# Side-chain changes in a minibinder against a C-type lectin domain-containing protein

The target is a C-type lectin domain-containing protein from Ovalentaria.

Target sequence: MKKDKKTFYLIEEKKNWTQAQSYCRSHYTDFASGLNQVDGEEVKGLCNNSTFSAWVGLFRDRWRWSDGSNFSFRYWDMQLFNDTQSNKTCAMTLLNRSGKWSSDECDKEKPFFCYDDKLILIKENKTWEEALDYCRTFHRDLVSITNPQEQGWVQDKASNASSPFVWLGLRYSCTLDLWFWVNDQLVCSEKWGKNGMTEECDVAVGMQSGGQYEWFSQTDNEIFNFVCFK

Starting minibinder sequence: MSKLERIKELFRRAARRNPEDAEKVIREGVEEAEKLGVDLKDLPEREKREILRVILRELEDQIDYLRAKGYSDETVGEAKRVKTKVRYRR

The two are predicted to dock like this:
Amino acid sequence: MKKDKKTFYLIEEKKNWTQAQSYCRSHYTDFASGLNQVDGEEVKGLCNNSTFSAWVGLFRDRWRWSDGSNFSFRYWDMQLFNDTQSNKTCAMTLLNRSGKWSSDECDKEKPFFCYDDKLILIKENKTWEEALDYCRTFHRDLVSITNPQEQGWVQDKASNASSPFVWLGLRYSCTLDLWFWVNDQLVCSEKWGKNGMTEECDVAVGMQSGGQYEWFSQTDNEIFNFVCFK
Amino acid sequence: MSKLERIKELFRRAARRNPEDAEKVIREGVEEAEKLGVDLKDLPEREKREILRVILRELEDQIDYLRAKGYSDETVGEAKRVKTKVRYRR
Repeated sequence: MKKDKKTFYLIEEKKNWTQAQSYCRSHYTDFASGLNQVDGEEVKGLCNNSTFSAWVGLFRDRWRWSDGSNFSFRYWDMQLFNDTQSNKTCAMTLLNRSGKWSSDECDKEKPFFCYDDKLILIKENKTWEEALDYCRTFHRDLVSITNPQEQGWVQDKASNASSPFVWLGLRYSCTLDLWFWVNDQLVCSEKWGKNGMTEECDVAVGMQSGGQYEWFSQTDNEIFNFVCFK
Repeated sequence: MSKLERIKELFRRAARRNPEDAEKVIREGVEEAEKLGVDLKDLPEREKREILRVILRELEDQIDYLRAKGYSDETVGEAKRVKTKVRYRR
């Protein structure tokens, strides 16, 4: 069964449920839905305070997701959650209990999760330079990957590609003998496949569209699908 | 001024001398560093990245300048390709 591929953001500012919904809708796609398991990879680098809860986009008049997503999976904390005879009609995820859900009064102020779909797979085969130009023209930039969480987001998009690799915004400079992200991000997280790194003047980097989603140097005139930042 | 800061300044000066030729900015900066006895490829990675940031900033400014002066998309496109690859012909 394919997991939900949404990117979730913890907003550490405390807001009541309705304020959090408005914030998410104005700055992101919507309030979090389908957030059923919180681990270090999905929230690493945001807030890892193990003692607090955060709002999600689930609420009761009848339990439903704020964004209208299908509500079939249940992740209620069987010790803390009580759905009976309660004015606790908004849901929260318990970061100190593996992301299990409970409820609270909607007017309480809490940190909250939003989601955004910030990556787009372009299912057109282009050379690396053509892909970069496309992303910079119609979106933001060719994708960079600076941590394991970003690796996961990109490989989720890459899994839908029709080419054996997808282009990343990483290339080699023979002037400096240096790998660099074209968007000036630091190269501090790497997923090179075995023998995948080749330091040549006319190479850029593709991620496998399946398997281990490892990185390989490819001649920059190869034509592959690619991933942009929106 | 440190050796690294001197090298960075070489690229800034090359950009001022060559406001319309992205390849010359890179080439002259490299050649002037070589005259000081510095092979950029031998620098620590952290220092290479600082130099890269200077090159990218100067070439982005050059691209903006070319657009403001009304140069063709082809001319602007060539500067973009040089910036993107961080490459020059000797």

All structures and shifts in binding described here are computed, and none has been confirmed by measurement.

1. The first variant changes the binder by V30T in helix 2 and L56K in helix 3. In the starting design, the initial reference, V30 grazes target T175 and L56 grazes target D184. As a result of these changes, much of the predicted affinity is lost. No reliable complex emerges. Such light contacts hardly explain this, so the old hydrophobic side chains may support the binder's own fold. Both changes are dropped.

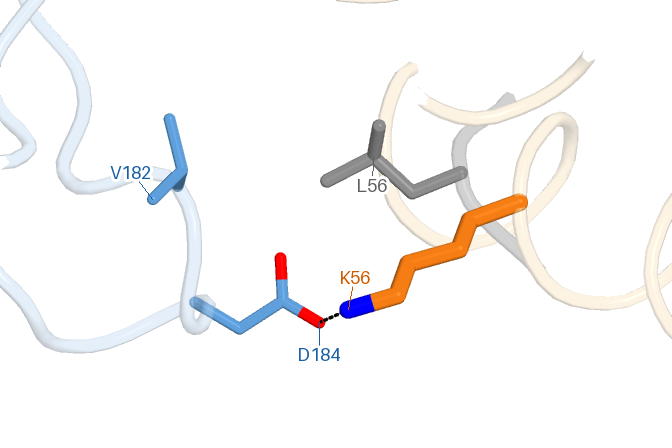
L56K beside target V182 and D184, with the old side chain in gray, the new one in orange and target residues in blue. In every panel, a dashed line is a polar contact in that particular model; a bond that most other predictions lack is treated as absent in the text.

2. I26V shortens a helix 2 residue that brushes target T175. R49Y replaces a helix 3 arginine that lies against target L178 and V187 and hydrogen-bonds to the W179 backbone. Introduce both and what you get is an improvement in predicted binding, so this variant becomes the reference. V26 still brushes T175, while Y49 keeps the hydrogen bond and rests on L178 and L186. An aromatic ring plausibly suits these leucines, although neither change is tested alone.

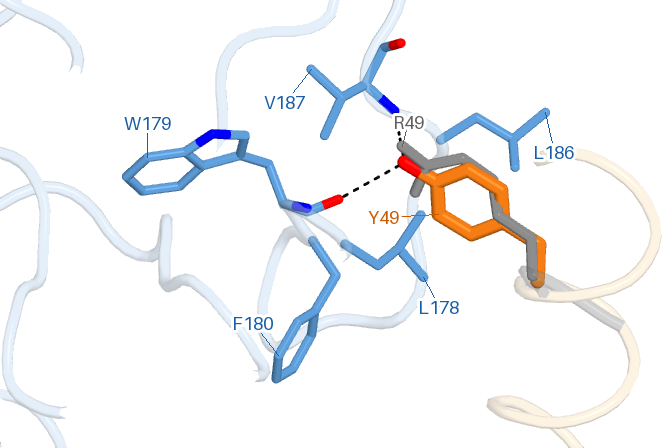
R49Y with target L178, W179, F180, L186 and V187.

3. Y49V removes the ring from those target leucines, and R87H replaces a loop arginine that forms a salt bridge with target D202. Set against the reference, the variant's computed affinity comes out far behind. The binder cannot be placed with confidence. Valine may be too short for the patch, and mostly neutral histidine is a poor substitute in a salt bridge. Neither is kept.

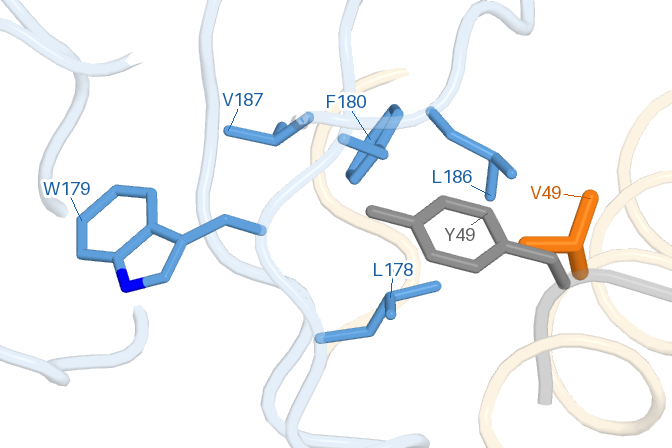
Y49V with target L178, W179, F180, L186 and V187.

4. Y49R restores arginine beside target L178 and L186, while R87N removes the charge facing target D202. Predicted binding is weaker than that of the reference, which stands. R49 touches target L178, L186 and V187 and keeps the bond to W179, but N87 only skims target T175 and C201. Binder K85 also loses its close approach to the like-charged target R171. The missing ring, the missing salt bridge or both could explain the decline.

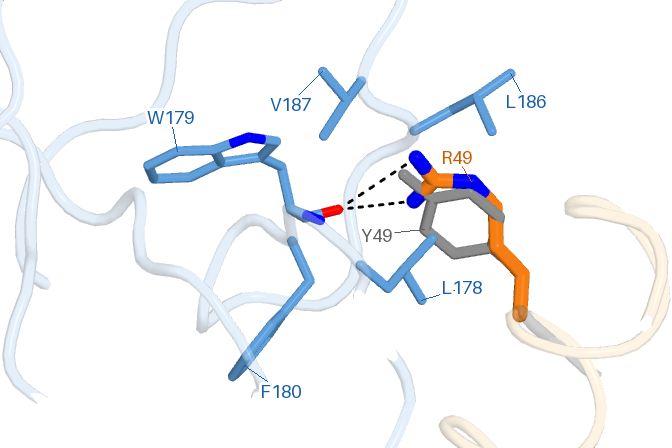
Y49R with target L178, W179, F180, L186 and V187.

5. K48Y replaces a helix 3 lysine that hydrogen-bonds to the backbone of target L176 and D177 and lies along L176 and L178. Y49W enlarges the neighbouring ring on target L178 and L186. Introducing the pair is expected to lower binding sharply, and it is discarded. The model gives no dependable arrangement. Tyrosine may fail to reproduce lysine's hydrogen bonds, or two bulky rings may crowd the surface.

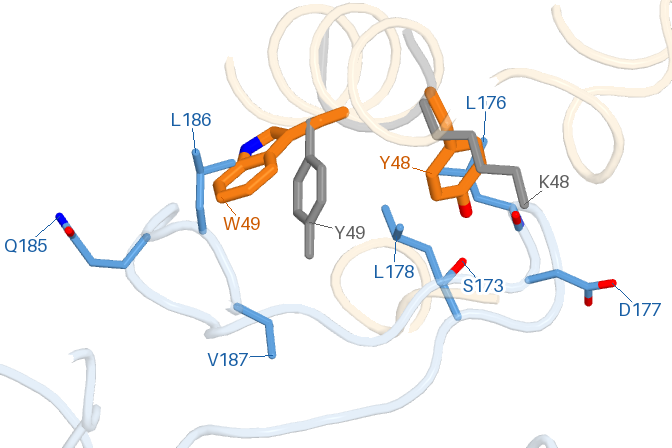
K48Y and Y49W, overlaid on the reference pose, with target S173, L176, D177, L178, Q185, L186 and V187.

6. Y49R again takes the ring off target L178 and L186, now with K83Y, which replaces a helix 4 lysine near the like-charged target R136. The variant's predicted affinity sinks far below the reference, and neither change is retained. Its position on the target is uncertain. Since other designs dock with R49, suspicion falls on K83Y, though the contacts do not explain why removing an apparent repulsion would hurt.

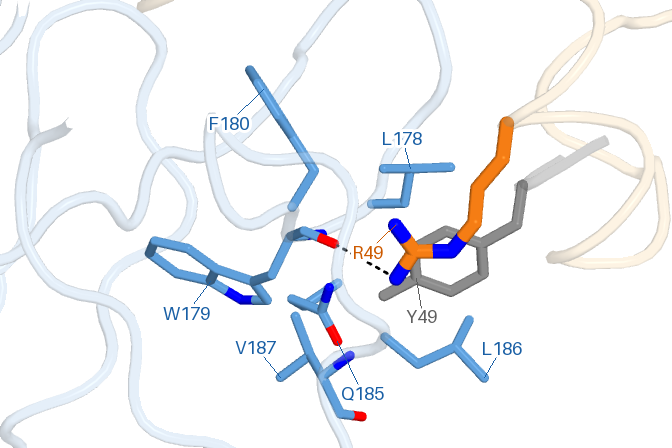
Y49R with target L178, W179, F180, Q185, L186 and V187.

7. L52V shortens a helix 3 leucine resting on target L176 and F180. V86S alters a loop valine that also touches F180 and makes backbone hydrogen bonds to target S173 and T175. As a result, modelled affinity falls steeply, and the reference stands. No convincing complex is found. Both changes withdraw hydrophobic surface from around F180, which is the likely cost, though their shares are unknown.

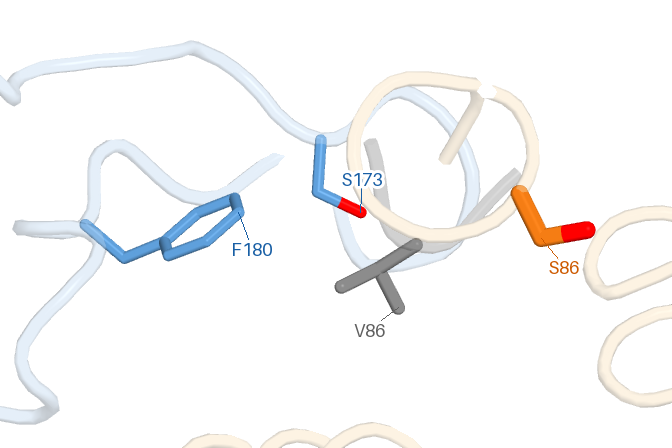
V86S, overlaid on the reference pose, with target S173 and F180.

8. K85R changes a helix 4 lysine that forms salt bridges with target E129 and D220 while lying against the positive R171. Introduce it and what you get is essentially no shift in predicted binding. R85 keeps both bridges and the same positive neighbour, suggesting that charge matters more here than exact shape. The reference keeps K85.

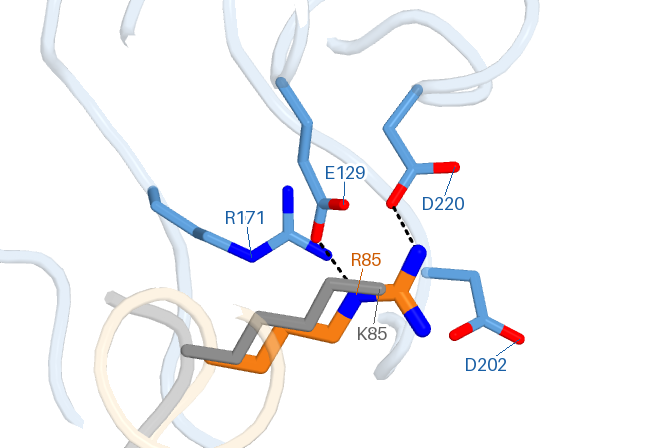
K85R with target E129, R171, D202 and D220.

9. L40F and V86L enlarge two binder loop residues, which contact target L176 and F180 respectively. Set against the reference, computed affinity comes out far behind, and both are dropped. No binding geometry is well supported. Either site may lack room for a larger group. Together with variant 7, this hints that position 86 needs valine's particular shape, but each test includes a second change.

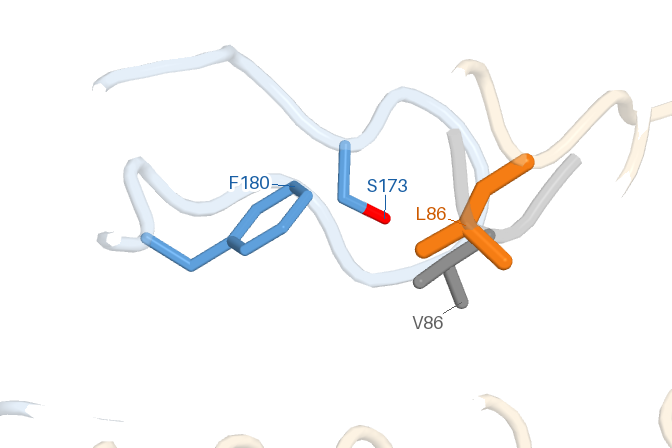
V86L with target S173 and F180.

10. K41E reverses the charge of a loop lysine that hydrogen-bonds to the backbone of target C174 and touches T175 and D177. Versus the reference, predicted binding is much weaker, so K41 stays. The binder finds no clear placement. Glutamate cannot donate lysine's hydrogen bond and is probably repelled by D177.

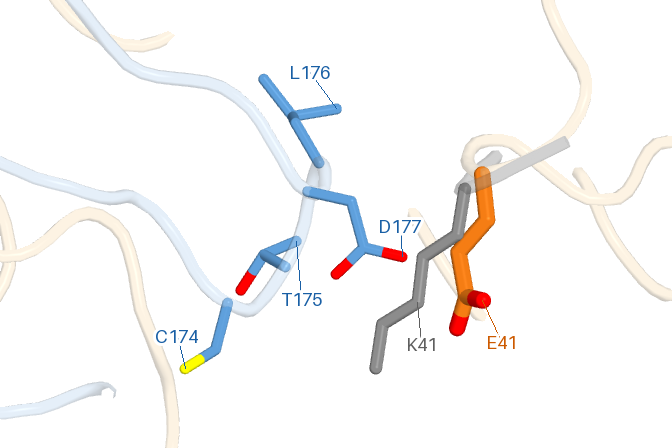
K41E with target C174, T175, L176 and D177.

11. K41L makes the same position beside target C174, T175 and D177 nonpolar, while R81M replaces a helix 4 arginine lying against target E129. Introducing them is expected to lower binding greatly, and neither is kept. L41 contacts target L176 and D177 without bonding to C174, M81 scarcely reaches E129, and binder K48 loses its bond to the D177 backbone. As in variant 10, losing lysine's amino group may unsettle this region, although R81M could contribute.

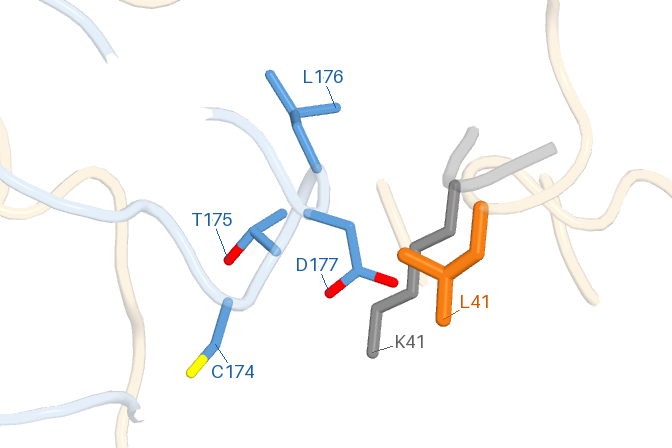
K41L with target C174, T175, L176 and D177.

12. T84N changes a helix 4 threonine that sits against target W128 and L132, and R87D reverses the charge paired with target D202. The variant's predicted affinity rises above the reference, and both changes are carried forward. N84 retains threonine's contacts and adds a hydrogen bond to target E129, while D87 trades the salt bridge for a hydrogen bond to target T175. Either new bond may be responsible, and arginine at position 87 appears dispensable in this setting.

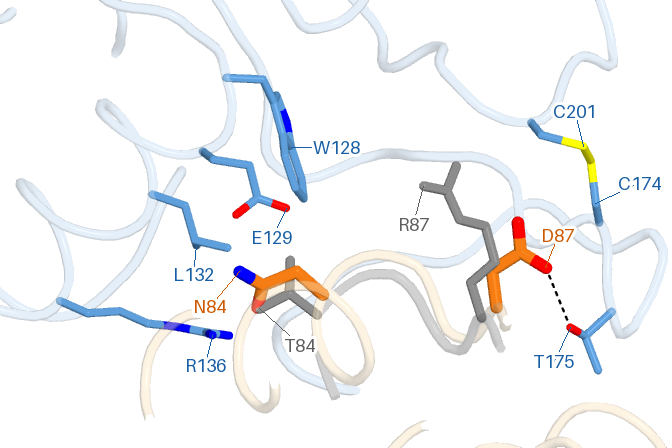
T84N and R87D with target W128, E129, L132, R136, C174, T175 and C201.

13. K48A truncates the lysine that bonds to the backbone of target L176 and D177 and runs along L176 and L178. As a result, a large part of the predicted affinity is lost, so K48 stays. No trustworthy complex remains. This single change suggests that lysine anchors the binder, with its amino group donating hydrogen bonds and its hydrocarbon stem covering the leucines.

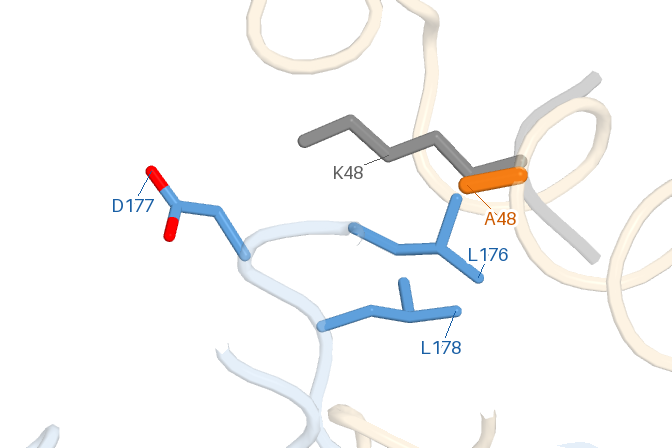
K48A, overlaid on the reference pose, with target L176, D177 and L178.

14. Y49F removes the hydroxyl from a tyrosine that now contacts target L178, F180 and L186 and bonds to the W179 backbone. I51V trims a helix 3 residue that grazes target L176. Introduce both and computed binding hardly shifts, leaving the reference in place. F49 keeps the ring contacts without the hydrogen bond, V51 still grazes L176, and binder R53 gains a bond to the backbone of target D184. The ring seems to matter more than the hydroxyl, unless the new bond masks a loss.

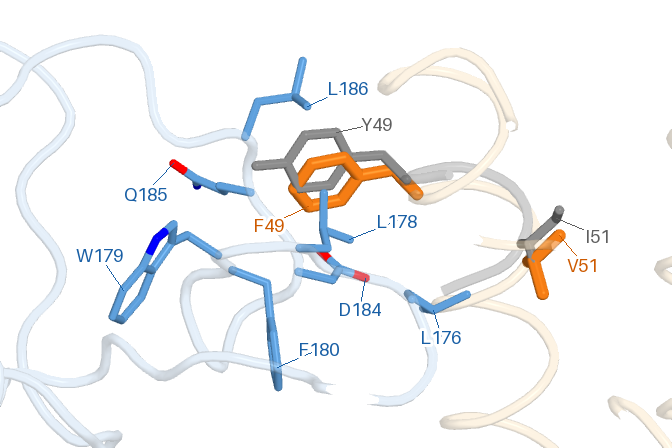
Y49F and I51V with target L176, L178, W179, F180, D184, Q185 and L186.

15. R81S shortens a helix 4 arginine that by now makes only slight contact with target E129. Set against the reference, the variant's predicted affinity comes out ahead, and the change is kept. S81 hydrogen-bonds to E129, and binder K85 regains a salt bridge with the same glutamate. The small polar side chain probably supplies a direct bond while leaving room for the lysine.

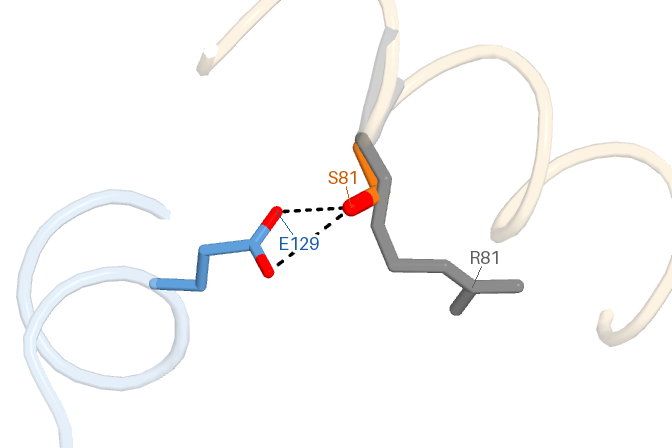
R81S with target E129.

16. L40A cuts back the loop leucine that rests against target L176. Versus the reference, predicted binding is far weaker, so L40 stays. The binder has no well-defined position on the target. Alanine is probably too small to cover L176. Phenylalanine also fares poorly, albeit alongside V86L, so the site may require a close fit as well as hydrophobicity.

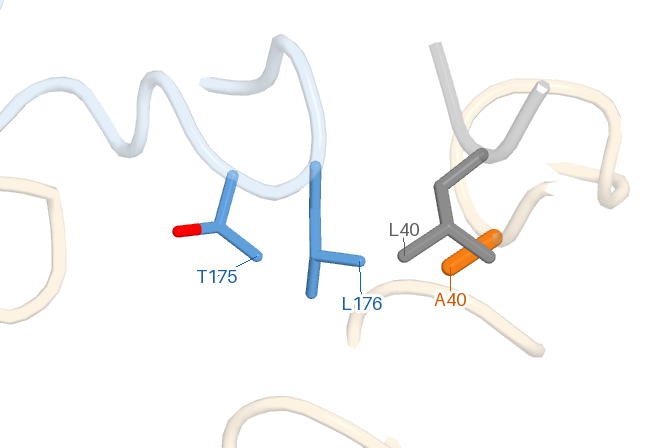
L40A with target T175 and L176.

The best design overall is variant 15, which carries I26V, R49Y, R81S, T84N and R87D. It is predicted to bind far better than the starting design, and its interface is modelled with confidence.

Final sequence: MSKLERIKELFRRAARRNPEDAEKVVREGVEEAEKLGVDLKDLPEREKYEILRVILRELEDQIDYLRAKGYSDETVGEAKSVKNKVDYRR

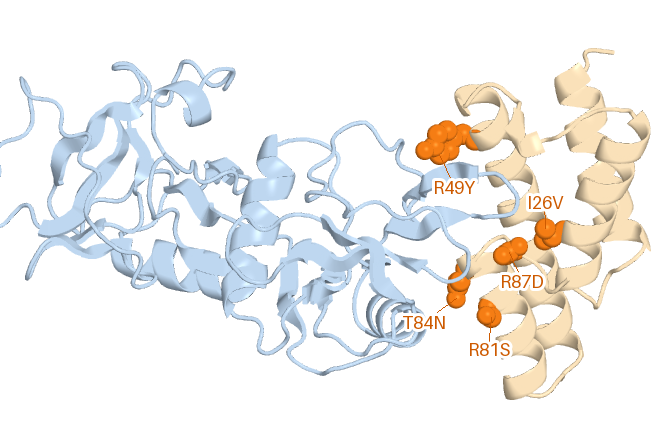
The whole final complex, with the target in pale blue, the binder in pale orange and the side chains that differ from the start as orange spheres.

The predictions favor a binder that covers target L176, L178 and F180 with well-fitted nonpolar groups and hydrogen-bonds to the nearby backbone. Single changes support leucine at binder position 40 and lysines at 41 and 48. Paired changes suggest tyrosine or phenylalanine at 49, leucine at 52 and valine at 86. Around target E129, the favored binder residues are polar: serine at 81, lysine or arginine at 85, and asparagine at 84 together with aspartate at 87, which bonds to target T175.

The predictions disfavor alanine at binder position 40 or 48 and a negative charge at 41. Less certainly, because the evidence comes from pairs, they argue against leucine at 41, aromatic rings at 40, 48 or 83, valine or tryptophan at 49, a shorter side chain at 52, resizing 86, and polar replacements at 30 and 56.